Substitutions in a nanobody modelled against bacterial acyl carrier protein

Target, acyl carrier protein: MNHNEILEQLTPIFAKVFFDESIKISEKTTAADVVGWDSLNHVALISEVENHFNVQFDIDDIVSMKNVGDMVALIQKNVD

Starting nanobody (numbered sequentially, not by an antibody scheme): EVQLVESGGGLVQAGGSLRLSCVASGISAHIGFMAWYRQPPGNERDWVATIFGGRTKYADSVKGRFTVSRDNAKNTLYLQMNSLEPEDTATYYCWDVPGDIWGQGTLVTVSS

This is the structural model for those sequences.
Amino acid sequence: MNHNEILEQLTPIFAKVFFDESIKISEKTTAADVVGWDSLNHVALISEVENHFNVQFDIDDIVSMKNVGDMVALIQKNVD
Amino acid sequence: EVQLVESGGGLVQAGGSLRLSCVASGISAHIGFMAWYRQPPGNERDWVATIFGGRTKYADSVKGRFTVSRDNAKNTLYLQMNSLEPEDTATYYCWDVPGDIWGQGTLVTVSS
Repeated sequence: MNHNEILEQLTPIFAKVFFDESIKISEKTTAADVVGWDSLNHVALISEVENHFNVQFDIDDIVSMKNVGDMVALIQKNVD
Repeated sequence: EVQLVESGGGLVQAGGSLRLSCVASGISAHIGFMAWYRQPPGNERDWVATIFGGRTKYADSVKGRFTVSRDNAKNTLYLQMNSLEPEDTATYYCWDVPGDIWGQGTLVTVSS
């Protein structure tokens, strides 16, 4: 699964979690860039991503994520 | 806007127990993704434990002695510290990981 495919699949997940159907994300998107990205929605976002891609991230990897690009890379590693 | 306040620190003898509290307040405050760190006197902050949803992870130095829990109704994160050793002496901080917000810390002193 390539980078752009993962990013395209993440967009509706972000839209659902943050209640923003017009949301735009990129590899450089951080929590500071998204209104409502707090601890609760972070947990919800990761859970939705894990369910969608059928993966379970290690907590150290979750802590190390700094942007959406890190999330994409982590997804690629776990689905390949 | 999110604020974290630690409490429960104090002086305790080696082998004793303490429970620390971290109360989160403010708009959008939540305790779903939090960590405990500690700063021994004259040293840097060391990671103690992380909670992410229903998952927890502990530093090797505290495994089996420290337990993280939460009370969602009170928006409070707890650190139960058992079998305390003098090496556990530090200021303990809670950290809101996604928000990069730190509390002010609570001092724990473990005497021999």

However plausible they seem, all structures and binding effects described here are computed rather than measured.

1. G32W is made in the starting design, which serves as the reference until a variant surpasses it. Binder G32, in CDR1, only grazes target S39 and V43. The predicted affinity of the variant comes out about even with the reference, and the substitution is not kept. The tryptophan lies against target S39 and L40, and the backbones of binder residues 30 and 32 hydrogen-bond to S39. These added contacts bring no evident gain.

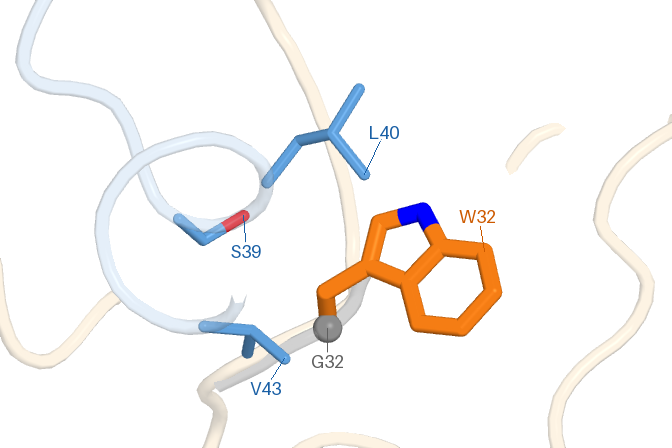
G32W beside target S39, L40 and V43, with the old side chain in gray, the new one in orange and target residues in blue. In every panel, a dashed line is a polar contact in that particular model; the text follows the consensus of the predictions, so the two can differ.

2. S28N alters a CDR1 serine in marginal contact with target D38. Predicted binding is essentially preserved, and the reference stands. The asparagine is just as loosely associated with D38, which suggests that this peripheral position accepts either small polar side chain.

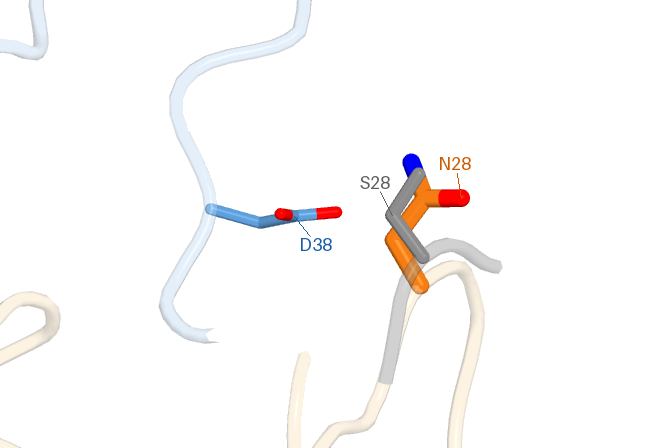
S28N and target D38.

3. F52W enlarges a CDR2 phenylalanine that nestles among target H42, V43, I46, I59 and I62. Per the model, it probably lowers affinity sharply, and it is discarded. No reliable bound arrangement emerges, so new contacts cannot be assigned. The largely nonpolar site appears well matched to a phenyl ring and may be unable to accommodate the larger indole.

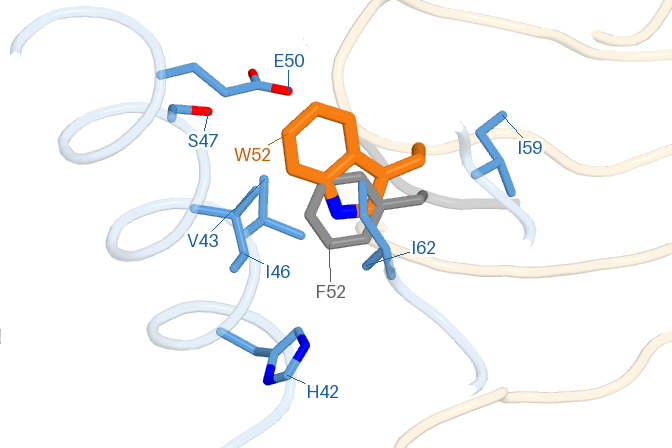
F52W with target H42, V43, I46, S47, E50, I59 and I62.

4. R55Y replaces a CDR2 arginine that forms a salt bridge with target E50 and a hydrogen bond to the backbone of target F57. According to the prediction, it makes the binder far worse at holding the target, and arginine is retained. The model cannot place this variant with confidence. Tyrosine can donate a hydrogen bond but has no positive charge to pair with E50, a likely cause of the loss.

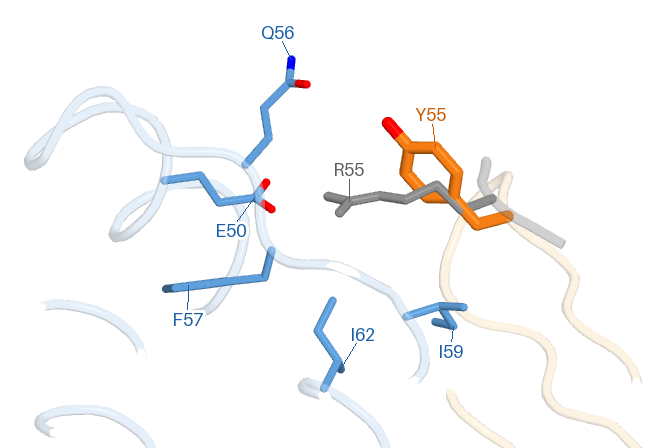
R55Y with target E50, Q56, F57, I59 and I62.

5. H30D+G32W+G54D combines two CDR1 substitutions with one in CDR2. Binder H30 rests against target L40, G32 skims target S39 and V43, and G54 has no persistent contact. The combination appears to improve predicted binding and becomes the reference. D30 hydrogen-bonds to target S39, although it also lies near the like-charged target D38. W32 covers S39 and L40, D54 remains out of contact, and binder R55 gains a contact with target I59. Since G32W alone is neutral, the gain presumably requires at least one aspartate, but no single substitution can be credited.

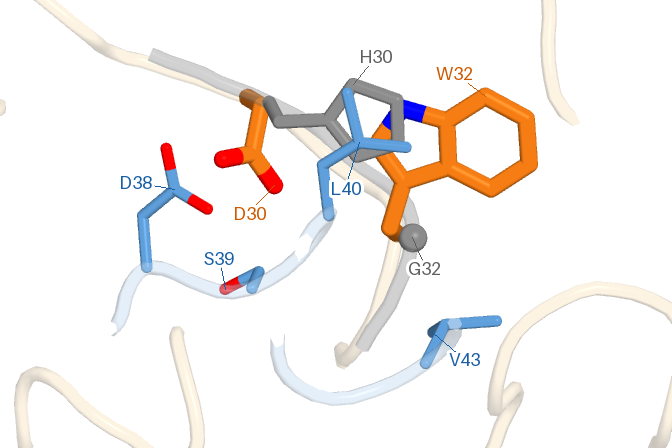
H30D and G32W with target D38, S39, L40 and V43.

6. I31V shortens a CDR1 side chain that has no lasting contact with the target. The change seems to help predicted binding, and this variant is the new reference. The valine is likewise out of contact, but binder W95 and V97 in CDR3 now meet target V63, while binder R55 loses its contact with target I59. The effect is probably indirect, perhaps a small shift in how the loops settle against the target.

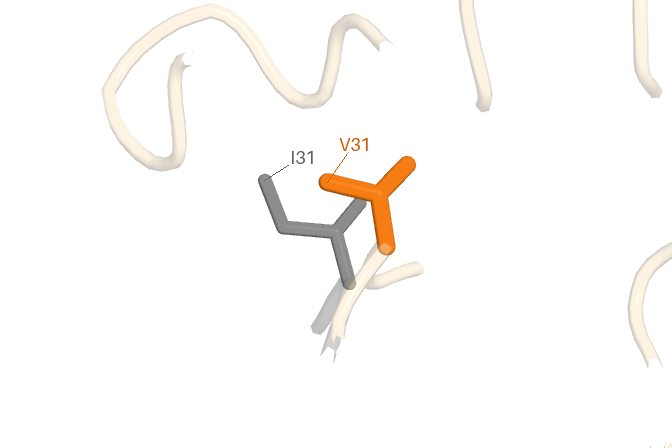
I31V, with no target residue near enough to be drawn.

7. D30A+W32G+G99R affects CDR1 and CDR3. In the reference, binder D30 brushes target S39, W32 lies against target S39 and L40, and G99 has no regular partner. The variant's computed affinity comes out behind, and the set is rejected. A30 lightly touches S39 and L40, the backbones of G32 and binder F33 hydrogen-bond to S39, binder R99 and S28 contact target D38, and binder P98 meets target H42. These contacts may fail to compensate for removing the aspartate and tryptophan, but the three effects cannot be separated.

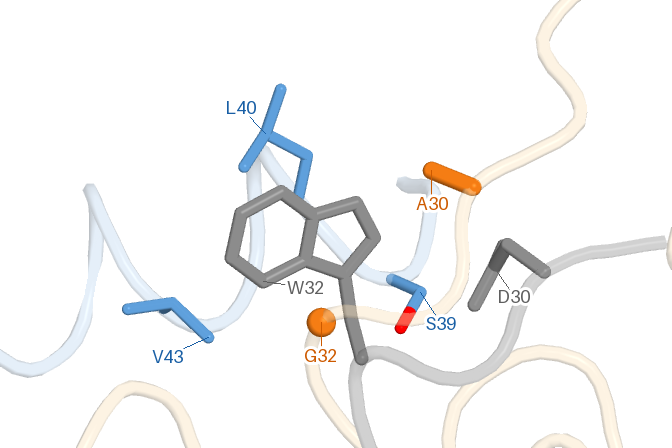
W32G and D30A with target S39, L40 and V43.

8. R55F puts a purely nonpolar ring in place of the binder arginine paired with target E50. Modelled binding is severely impaired, and the reference is unchanged. As with tyrosine, no dependable complex is obtained. Both rings remove the charge that complements E50, which plausibly explains why they behave alike.

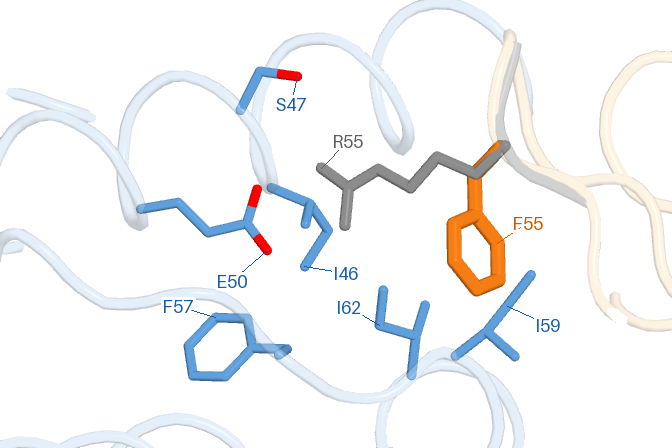
R55F, superimposed on the earlier design's pose, with target I46, S47, E50, F57, I59 and I62.

9. T50I replaces a CDR2 threonine that sits against target I59. Per the model, it probably lowers affinity, and it is not adopted. The isoleucine keeps the I59 contact and also reaches target V63, so the contacts do not explain the decline. Its extra bulk or the missing hydroxyl might disturb neighbouring binder side chains.

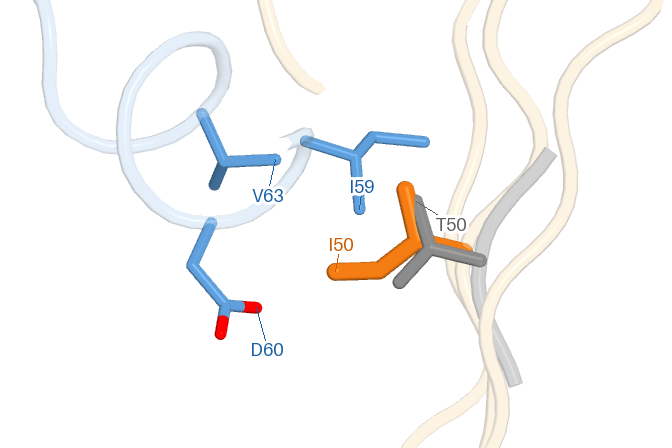
T50I with target I59, D60 and V63.

10. P98L exchanges a CDR3 proline that, in the current reference, makes only glancing contact with target S39. According to the prediction, it makes the binder far better at holding the target, and the variant becomes the reference. The leucine lies against target A31, W37, D38 and H42. Its branched, nonpolar side chain probably buries surface that the compact proline ring leaves uncovered, and releasing the proline's backbone constraint may also help the loop fit.

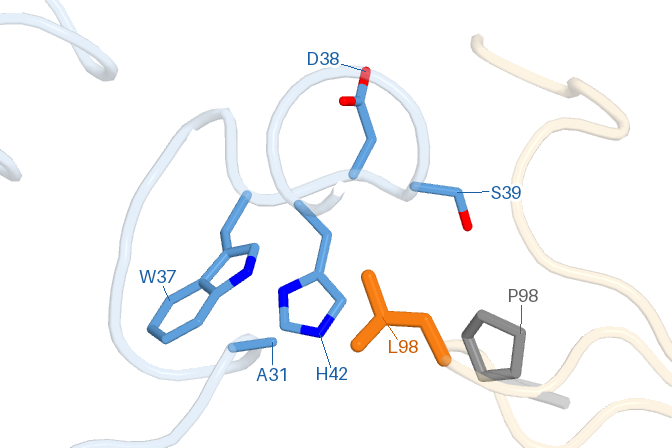
P98L with target A31, W37, D38, S39 and H42.

11. R55H places histidine where the binder arginine engages target E50 and the backbone of target F57. It appears to impair predicted binding greatly and is set aside. The histidine loses both interactions and only skirts target I59. Shorter than arginine and mostly uncharged at neutral pH, it seems unable to replace the salt bridge despite being polar.

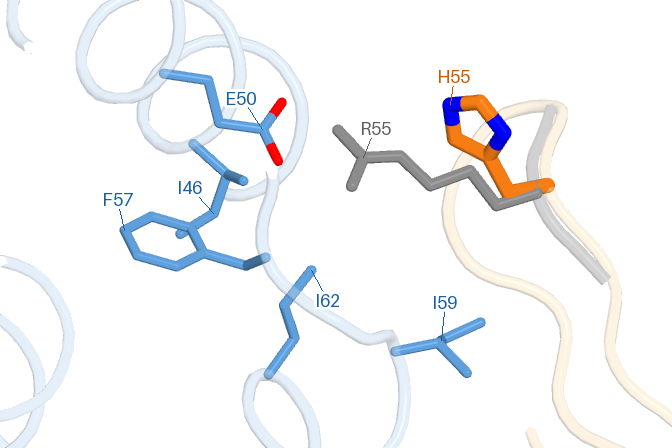
R55H with target I46, E50, F57, I59 and I62.

12. F33S removes a CDR1 ring that contacts target H42, I62 and V63. The change seems to hurt predicted affinity badly, and phenylalanine stays. The serine loses all three contacts and makes only a faint one with target S39. A small polar side chain presumably leaves this mostly hydrophobic patch unfilled.

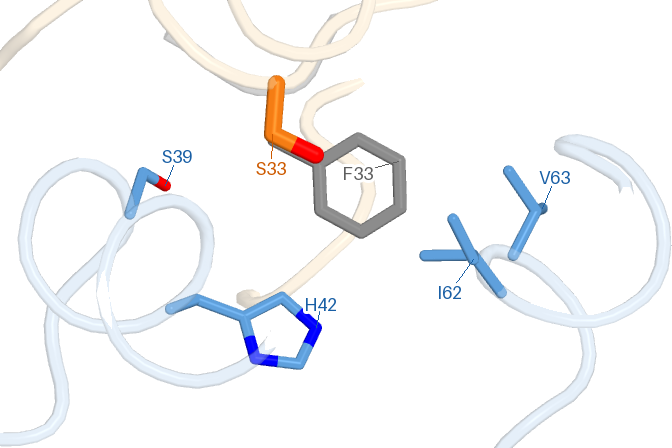
F33S with target S39, H42, I62 and V63.

13. F33W instead enlarges the same binder ring, which lies against target H42, I62 and V63. The variant's predicted affinity comes out far behind the reference, and it is dropped. The tryptophan keeps H42 and V63 but loses I62, and binder L98 loses its contacts with target A31 and H42. The larger ring probably fits poorly and displaces the leucine. Together with F33S, this suggests that the site needs a nonpolar side chain close to phenylalanine in size and shape.

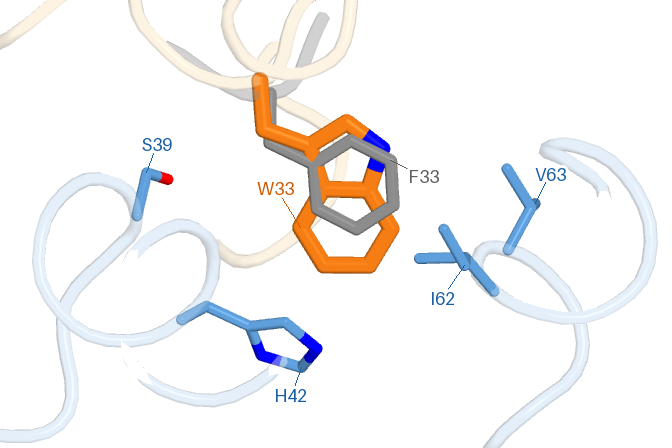
F33W with target S39, H42, I62 and V63.

14. D96E lengthens a CDR3 aspartate that is in only slight contact with target S39 in the reference. Computed binding is preserved at about the same level, and the substitution is not carried forward. The glutamate hydrogen-bonds to S39. That bond may merely replace one to water, which would leave little net benefit.

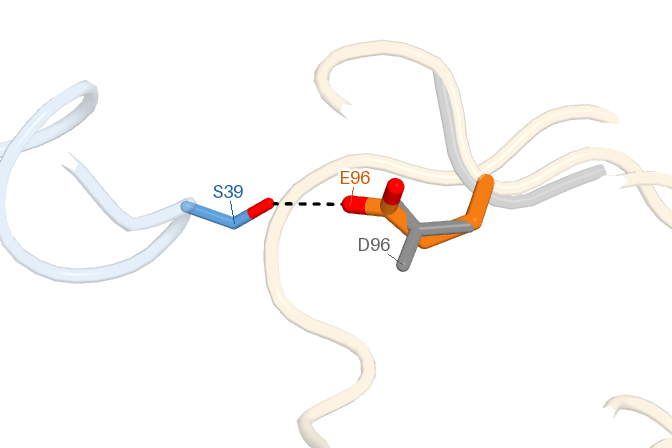
D96E and target S39.

15. I51V trims a CDR2 isoleucine at the fringe of target I59. Per the model, it probably does not appreciably alter affinity, so the reference stands. The valine has the same tenuous contact, suggesting that the deleted methyl group contributes little to the interface.

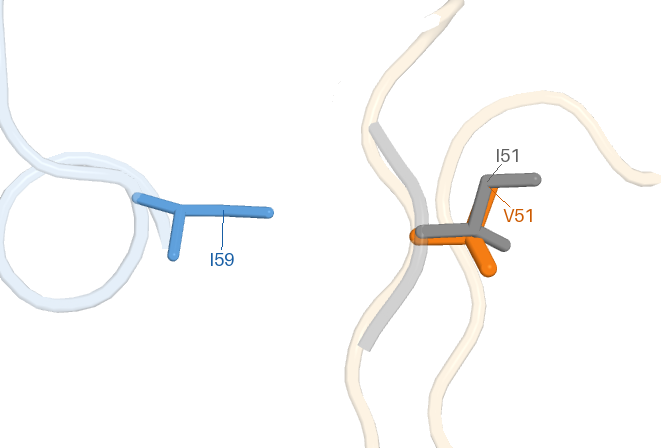
I51V and target I59.

16. R55P substitutes proline for the binder arginine that bonds to target E50 and the F57 backbone. According to the prediction, it makes the binder much worse at holding the target, and it is rejected. The proline makes neither bond and scarcely reaches target I59. It may also strain the loop, but the simplest inference is that it shares the defect of tyrosine, phenylalanine and histidine: none offers a long, positively charged side chain.

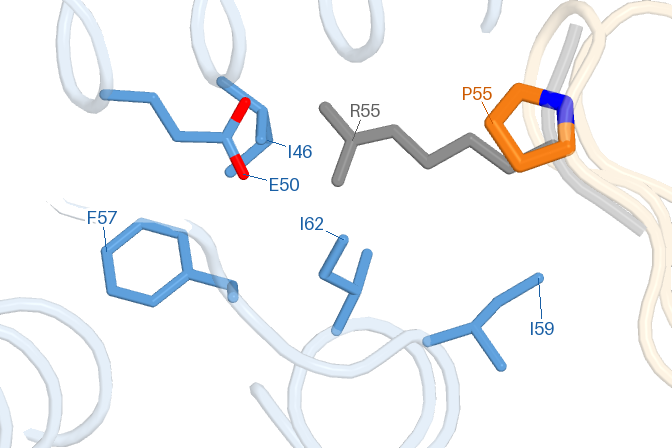
R55P with target I46, E50, F57, I59 and I62.

17. D30L+W32I+F33W changes three CDR1 residues. Binder D30 lies near the like-charged target D38, W32 contacts target S39 and L40, and F33 contacts target H42, I62 and V63. The combination appears to impair modelled binding severely and is not kept. L30 grazes D38 and L40, I32 contacts target V43 instead, W33 misses I62, and binder L98 loses H42. F33W alone causes a large predicted loss and could account for this one, so little can be concluded about the other two substitutions.

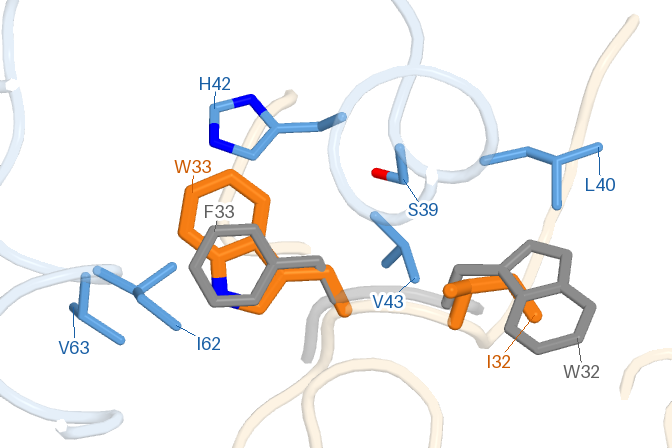
F33W and W32I with target S39, L40, H42, V43, I62 and V63.

18. F52K puts a charged, flexible chain in place of the binder ring surrounded by target H42, V43, I46, I59 and I62. The change seems to hurt predicted binding greatly, and the reference is retained. The model finds no convincing placement for the variant. Burying a charge among these residues is likely to be costly, and the result with tryptophan suggests that shape matters here as well as hydrophobicity.

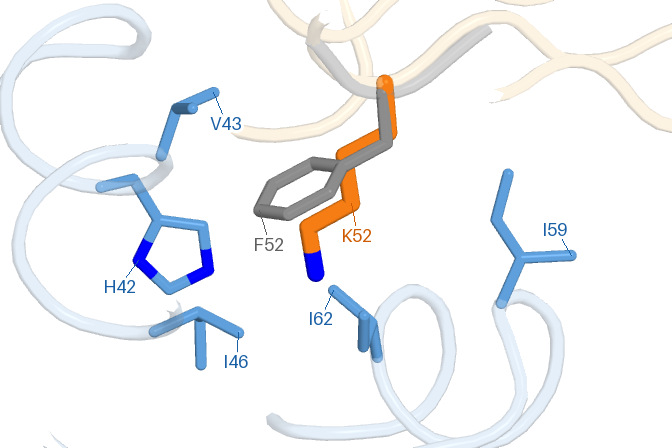
F52K, superimposed on the earlier design's pose, with target H42, V43, I46, I59 and I62.

The best design overall is variant 10, carrying H30D+I31V+G32W+G54D+P98L. Its predicted binding is far better than that of the starting nanobody, and its interface is modelled with confidence.

Final sequence: EVQLVESGGGLVQAGGSLRLSCVASGISADVWFMAWYRQPPGNERDWVATIFGDRTKYADSVKGRFTVSRDNAKNTLYLQMNSLEPEDTATYYCWDVLGDIWGQGTLVTVSS

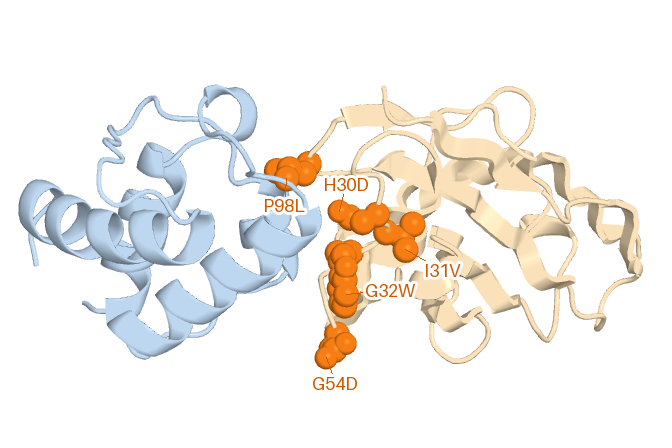
The final complex, with the target in pale blue, the binder in pale orange and side chains that differ from the start as orange spheres.

The predictions favor a binder that closely fits the target's largely nonpolar helical surface of H42, V43, I46, I59, I62 and V63. Phenylalanines at binder positions 33 and 52 cover this surface, and the larger, polar or charged replacements tested all bring large predicted losses. Beside them, the predictions favor arginine at binder position 55, pairing with target E50 and the F57 backbone, over aromatic residues, histidine or proline. Leucine at binder position 98 extends the interface to target A31, W37 and D38 and gives the largest predicted gain. Binder K57 forms salt bridges with target D58 and D60, and binder W95 and V97 contact target V63, although no variant tests these three.

Smaller preferences are for valine over isoleucine at binder position 31 and threonine over isoleucine at 50. Binder D30, W32 and D54 are favored only as a group, while positions 28, 51 and 96 tolerate the conservative changes tried. The predictions argue against resizing either phenylalanine, removing the charge opposite target E50, or assuming that an added contact means tighter binding.